# Redesigning a minibinder against a Thermotogota cupin

The target is a cupin from Thermotogota: MKAKIFKNIFENMAGQDITVHGGTYIKIAEIENLEGEPEIHESYTDVYIVIGGKGILYIGEKLKSLVEISRGELRGKEIEDAERFELSKDSIVVIPHGTAHKLDVKGKMKLIVLKVKS

The starting binder: QKYEKISKPELDAALEIASRLYTENPKLYRRILKEAKKDVDLSDPDEMRIFFARFERIAKRLLKEEKKKQ

Structure prediction before any mutation:
């Protein structure tokens, strides 16, 4: 396996995935005005690394009106008893697999998402 | 032409129907899921709302047909 180097990632890689190993991958996200949907990923732990901008992250254990839209991908209308976190530049968040989460963004946010196959 | 987004209340209503089918009639849920997913990128929030709107439309039609058989 050879080292891979990616530069100017928000200019060059936004909306693209970077393969790491064993199903683990990185997403380069430029987000503008997002009302996020509540999600659970059964097979991925998400690591958010906030490069710029601000967002509100909601975290909980259960989704109301839960459905599975593809293997291991759950959606719902609301996170039960959600805890609210403000995110900004230099925030790192670890969202374990099976954890309900929802991201809201007013304005612009630059986000790196490491999706760790779990 | 631009696609109109369904509102959050409309999305929530669609999710309630989908969740009821997911729980109570998983065979029918999977059949509708296959149709509603066609040509939709579920990683895109706007396309996710298109998916749920389609799901609701198909589900309401099929549920209305089932009531007429009773």
């Amino acid at each position: 396996m050879k080292a891979k180097i990616f530069k100017n990632i928000f200019e060059n890689m936004a909306g693209q995935d970077i393969t790491v190993h064993g199903g683990t991958y990185i997403k380069i996200a430029e987000i503008e005005n997002l009302e996020g949907e509540p999600e659970i990923h059964e097979s991925y732990t998400d690591v958010y690394i906030v490069i710029g901008g601000k967002g509100i992250l909601y975290i909980g254990e259960k989704l109301k009106s839960l459905v599975e839209i593809s293997r291991g991908e759950l959606r719902g209308k609301e996170i039960e008893d959600a805890e609210r976190f403000e995110l900004s530049k230099d925030s790192i968040v670890v969202i374990p697999h099976g954890t309900a989460h929802k991201l809201d963004v007013k304005g612009k946010m630059k986000l790196i998402v490491l999706k760790v196959k779990s | 032409q631009k696609y109109e987004k369904i509102s959050k209340p409309e999305l929530d209503a669609a999710l309630e129907i989908a969740s009821r089918l997911y729980t109570e009639n998983p065979k029918l849920y999977r059949r509708i899921l296959k149709e509603a997913k066609k040509d939709v990128d579920l990683s895109d929030p706007d396309e996710m709302r298109i998916f749920f709107a389609r799901f609701e439309r198909i589900a309401k039609r099929l549920l209305k047909e089932e009531k007429k058989k009773q």

All structures here, and all calls on whether binding rises, falls or holds, are computed rather than measured.

## The target's glutamates and Ile69

Q: What does Arg49→Trp/Phe52→Ala in the binder do to binding?

A: It sharply weakens predicted binding. Arg49 forms salt bridges with target Glu35 and Glu37, and Phe52 rests against target Val67. Neither replacement keeps a steady contact, so lost charge pairing, lost hydrophobic cover or both may be responsible. The starting design remains the current lead.

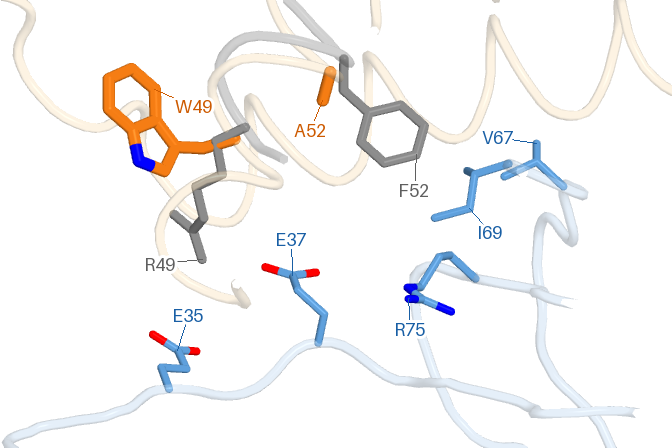
Arg49→Trp/Phe52→Ala near target Glu35, Glu37 and Val67, with old side chains gray, new ones orange and target residues blue. In every panel, a dashed line is a polar contact in that particular model; the description keeps to bonds found in a majority of the models.

Q: Is Leu33→Glu/Lys37→Gln a help, a hindrance or neither?

A: A major hindrance in the prediction, so it is dropped. Leu33 lies against target Ile69, whose backbone hydrogen-bonds to binder Lys37. Both replacements only graze this strand, and Arg49 loses its bridge to target Glu35. A negative charge may be unwelcome beside the target's acidic Glu68 and oily Ile69.

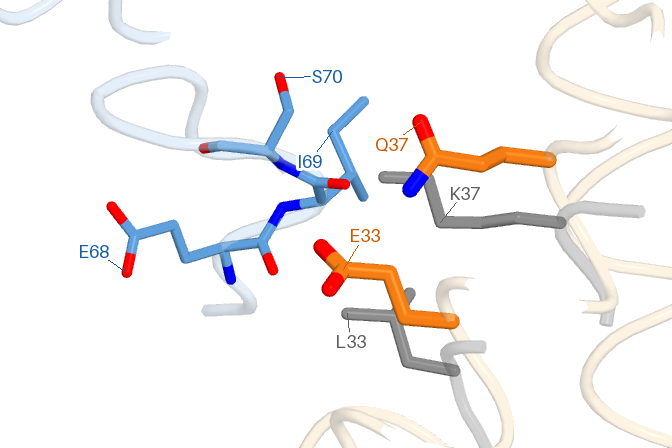
Leu33→Glu/Lys37→Gln beside target Glu68, Ile69 and Ser70.

## Around the target's Lys77 and Arg75

Q: True or false: with Leu11→Met/Asp12→Asn/Glu16→Asp/Leu33→Pro, the design binds less well than the current lead.

A: True, predicted binding falls, and the lead stays. Met11 settles against target Glu37, Asn12 and Asp16 keep target Lys77, and Asp16 adds a hydrogen bond to target Ser65. However, binder Lys8 and Lys37 lose their bonds to the target backbone. Pro33 still meets target Ile69, but proline may distort helix 2.

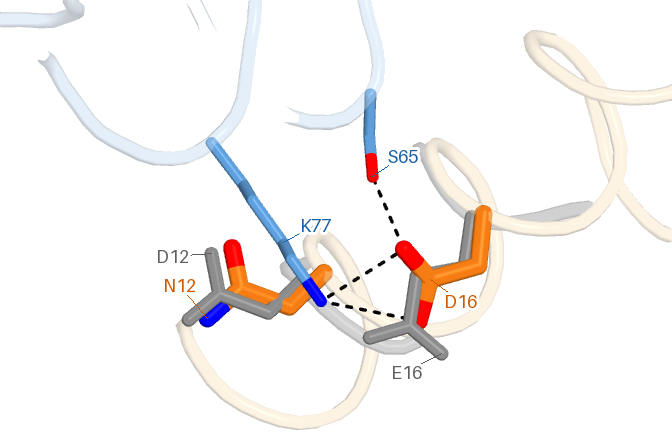
Asp12→Asn/Glu16→Asp with target Ser65 and Lys77.

Q: Is Asp12→Asn/Met48→Leu expected to increase affinity?

A: Yes, an increase is expected, and this becomes the current lead. Asn12 stays against target Lys77. Where Met48 touches target Ile69 and Arg75, Leu48 touches Glu37 and Arg75. Binder Leu11 also closes on Glu37, while Lys37 loses its backbone bond. The less flexible leucine may fit better, though neither replacement is tested alone.

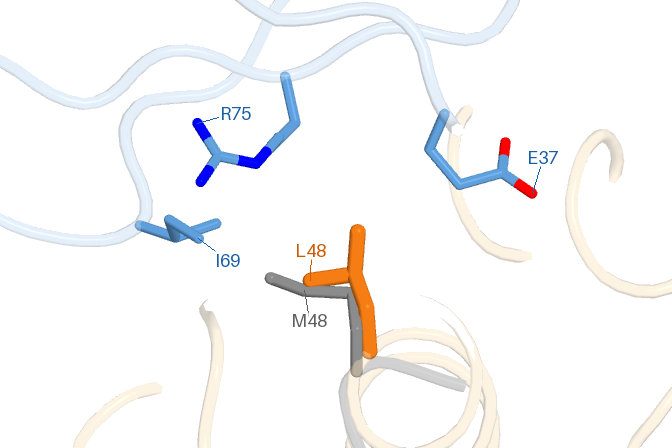
Met48→Leu among target Glu37, Ile69 and Arg75.

## The target's Val67–Ile69 strand and nearby loops

Q: Is Tyr29→Gln/Leu42→Asp a neutral change?

A: No, it is predicted to be very detrimental and is discarded. In the lead, Tyr29 covers target Val67 and hydrogen-bonds to the Glu68 backbone, while Leu42 meets target Ile69. The variant cannot be placed reliably, plausibly because polar side chains suit this hydrophobic patch poorly.

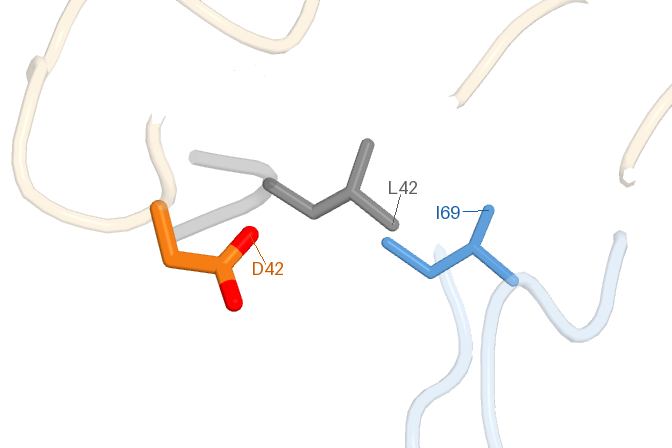
Leu42→Asp overlaid on the lead's pose, by target Ile69.

Q: Which binds more tightly, the Asn12→Gly/Tyr22→Glu/Leu48→Lys/Arg49→Met variant or the current lead?

A: The lead, by a wide predicted margin. The variant has no trustworthy binding position. It gives up Asn12 on target Lys77, the Tyr22 ring along target Leu66 to Glu68, and Arg49's salt bridges. It also puts a positive charge where Leu48 meets target Arg75. Any of these could hurt.

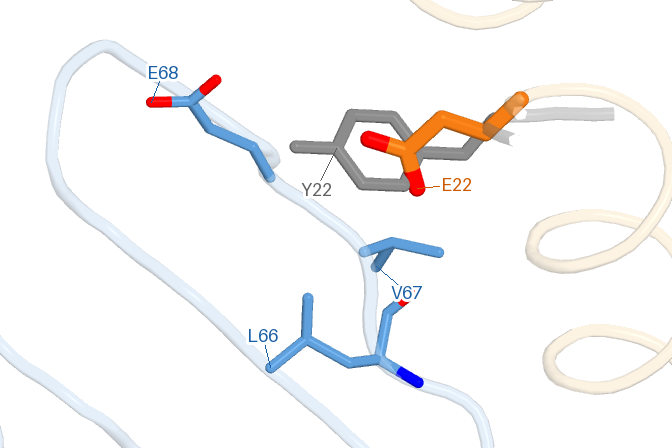
Tyr22→Glu overlaid on the lead's pose, by target Leu66, Val67 and Glu68.

Q: What happens to binding with Ala18→Ile/Arg49→Gln?

A: Modelled binding drops steeply, so the lead stands. No dependable complex emerges. Glutamine lacks the charge that pairs Arg49 with target Glu35 and Glu37, and isoleucine may crowd the spot where Ala18 just brushes target Val67.

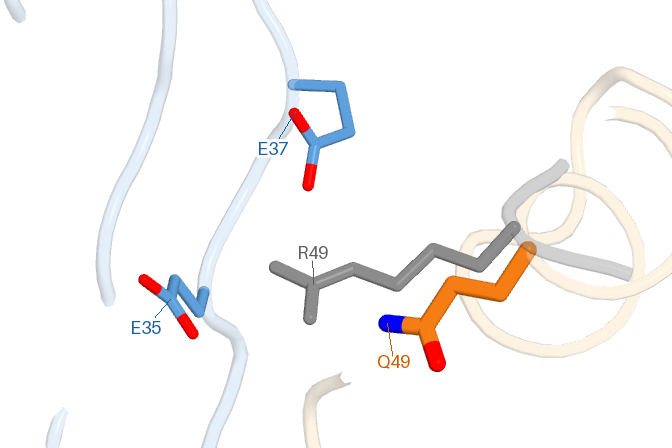
Arg49→Gln overlaid on the lead's pose, by target Glu35 and Glu37.

Q: What is the verdict on Leu15→Ile/Ile17→Leu: help, hindrance or neither?

A: Neither, really, by prediction, and the pair is not kept. Ile15 sits against target Gly76 and Lys77 just as Leu15 does, and position 17 makes no lasting contact either way. Both replacements preserve size and hydrophobicity, which probably explains the tolerance.

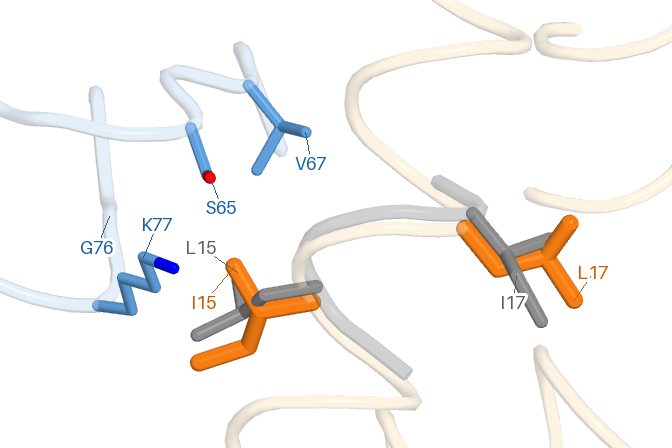
Leu15→Ile/Ile17→Leu with target Gly76 and Lys77.

Q: True or false: with Leu15→Ile/Tyr22→Trp/Lys27→Glu/Leu33→Arg, the design no longer binds as well as the current lead.

A: False; it is predicted to bind better, and all four replacements carry forward. Trp22 lays a larger ring along target Leu66 to Glu68. Arg33 keeps leucine's contact with target Ile69 and adds a hydrogen bond to the Glu68 backbone. Arginine's long stem and donor tip may supply what the earlier glutamate and proline cannot.

Ile15 holds only target Gly76, and Glu27 stays off the interface. Binder Ser19 gains a bond to the target's Ser65 backbone and Phe52 reaches target Ile69, while Glu16 keeps only its salt bridge to target Lys77. No single replacement can claim the gain.

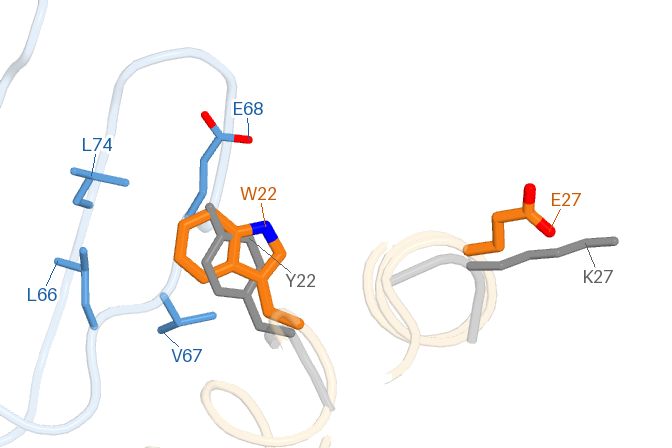
Tyr22→Trp/Lys27→Glu with target Leu66, Val67 and Glu68.

## The binder's loops and helix 3

Q: Should Tyr3→Asp/Ser19→Gly/Leu42→Arg/Pro45→Glu raise affinity?

A: No; a large decrease is expected, and the set is rejected. The variant's placement is uncertain. In the lead, Tyr3 has no steady contact, but Ser19 bonds to the target backbone at Ser65 and Leu66. Glycine removes its side chain, while charged residues replace Leu42 and Pro45, probably poor partners for target Ile69 and Leu34.

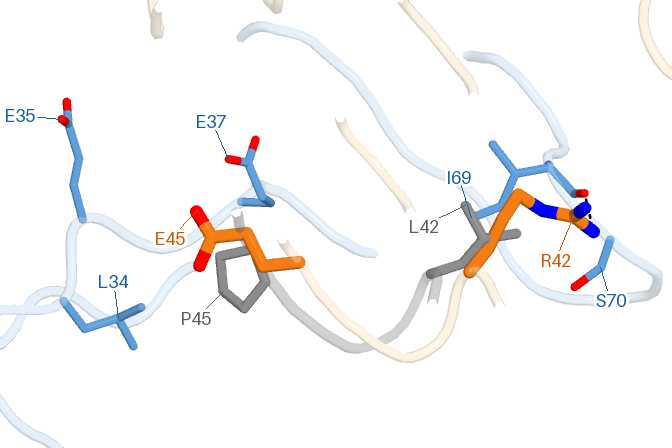
Leu42→Arg/Pro45→Glu near target Leu34, Glu35 and Ile69.

Q: Is Ile58→Leu/Leu62→Ala neutral for binding?

A: No, it is computed to be highly detrimental and is left behind. Neither original residue steadily touches the target, so contacts do not explain why no convincing complex forms. The binder's own packing may suffer.

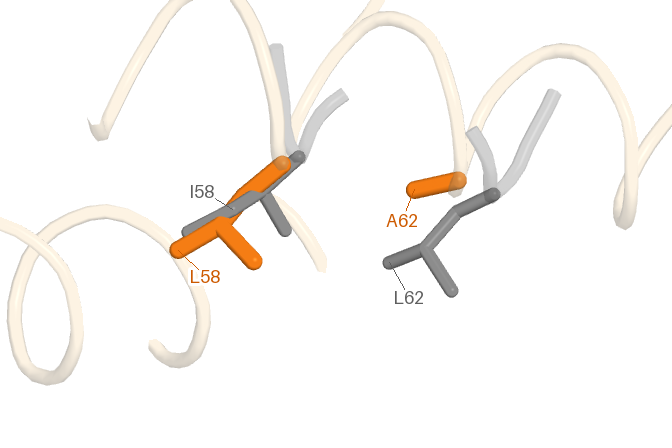
Ile58→Leu/Leu62→Ala overlaid on the lead's pose, with no target residue nearby.

Q: Compare Asp46→Tyr/Glu47→Gly with the current lead: which binds more tightly?

A: Neither; they look equivalent in the prediction, so the lead is unchanged. These helix 3 positions make no stable target contact before or after, which may be why they accept such different side chains.

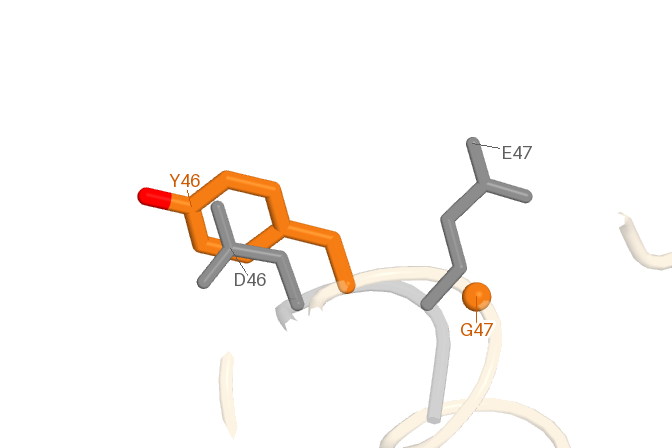
Asp46→Tyr/Glu47→Gly, with no target residue close enough to draw.

## Facing the target's Glu37 and Lys77

Q: What does Glu16→Gln/Ala18→Phe/Leu42→Val/Leu48→Arg do to binding?

A: It greatly weakens predicted binding and is not adopted. Without a reliable pose, the reasons are guesses. Gln16 cannot form the salt bridge to target Lys77, Phe18 adds bulk near target Val67, and Val42 has less reach toward target Ile69. Arg48, like the earlier lysine, may repel target Arg75.

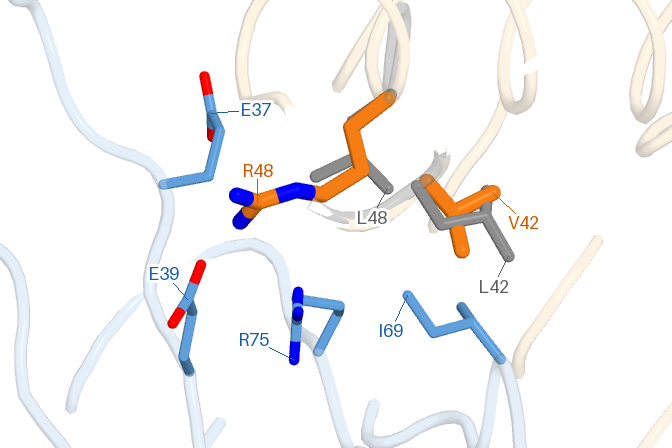
Leu42→Val/Leu48→Arg overlaid on the lead's pose, by target Glu37, Ile69 and Arg75.

Q: Does Glu4→Gln/Lys8→Arg/Ile15→Met/Glu16→Asp help, hinder or do neither?

A: Neither; predicted binding holds steady, and so does the lead. Arg8 bridges to target Glu35 as well as Glu37, Met15 and Asp16 lean on target Lys77, and Asp16 bonds to target Ser65. Position 4 stays uninvolved. Meanwhile Leu11 leaves target Glu37 and Ser19 loses its Ser65 backbone bond, so gains and losses may cancel.

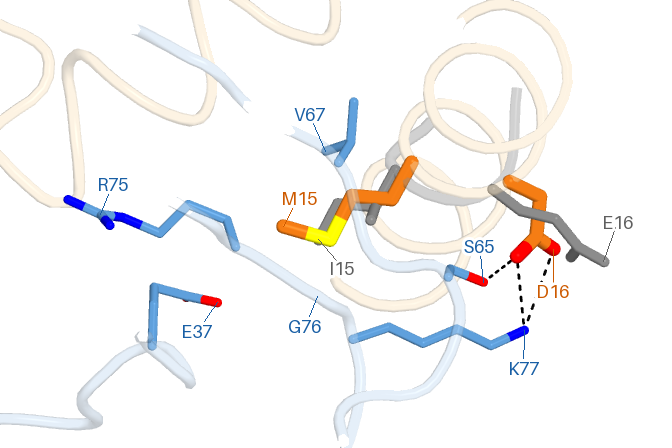
Ile15→Met/Glu16→Asp with target Ser65, Gly76 and Lys77.

## The binder's loops and aromatic pair

Q: True or false: Ile6→Val/Val40→Tyr binds less well than the current lead.

A: True, far less well by prediction, and it is set aside. The variant finds no clear place on the target. Neither loop position has a steady target contact in the lead, so the interface offers no explanation.

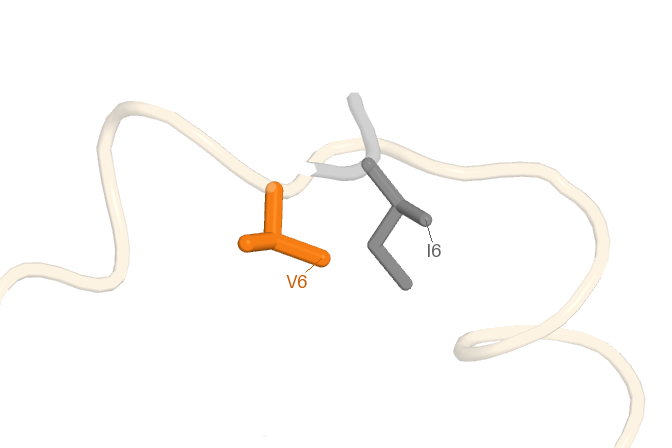
Ile6→Val, with no target residue in drawing range.

Q: Is Tyr3→Leu/Pro45→Ile/Phe51→Tyr/Phe52→Asp expected to increase affinity?

A: No; a steep decrease is expected, with no credible pose. In the lead, Pro45 meets target Leu34, Phe51 meets target Ile69, and Phe52 spans target Val67 and Ile69. Aspartate facing that hydrophobic pair is a likely problem, though this round does not isolate it.

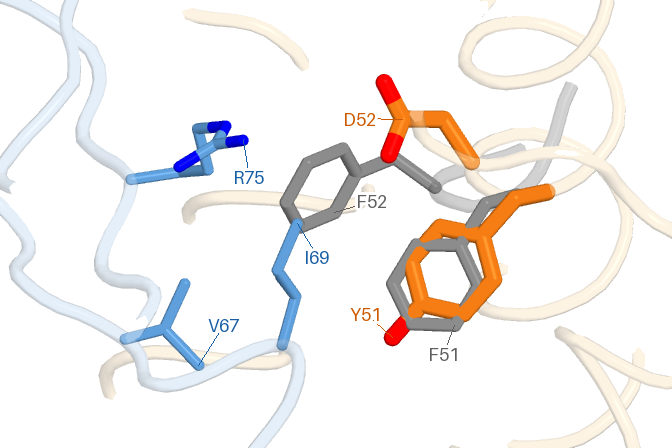
Phe51→Tyr/Phe52→Asp overlaid on the lead's pose, by target Val67, Ile69 and Arg75.

## The whole interface

The best design overall carries Asp12→Asn/Leu15→Ile/Tyr22→Trp/Lys27→Glu/Leu33→Arg/Met48→Leu: QKYEKISKPELNAAIEIASRLWTENPELYRRIRKEAKKDVDLSDPDELRIFFARFERIAKRLLKEEKKKQ

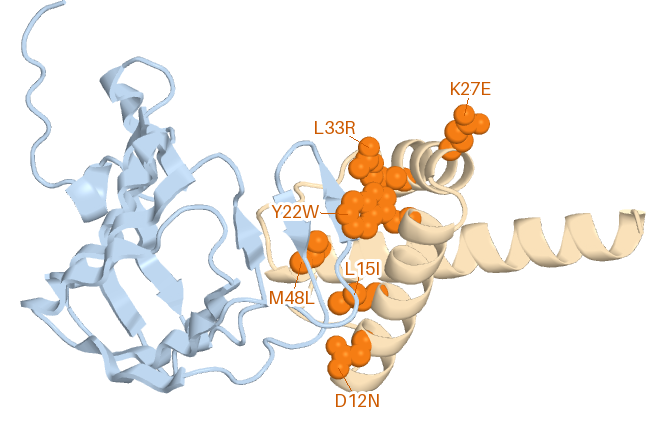
The final complex, with the target pale blue, the binder pale orange and side chains that differ from the start as orange spheres.

The predictions favor hydrophobic cover for target Val67 and Ile69, supplied by aromatic rings at binder positions 22, 29, 51 and 52 and leucine at 42. Around that patch, binder Ser19, Tyr29 and Arg33 hydrogen-bond to the target backbone. Nonpolar residues at 15, 45 and 48 meet target Gly76, Leu34 and Arg75, respectively. Complementary charges complete the site, with binder Lys8 and Arg49 facing target Glu37 and an acid at 16 facing target Lys77.

They disfavor charges at binder positions 42, 48 and 52, glutamate or proline at 33, bulk at 18 and the loss of Arg49, although all these lessons come from combined replacements. Positions without target contacts also deserve care: changing 46 and 47 is tolerated, but changing 58 with 62, or 6 with 40, is predicted to be very costly.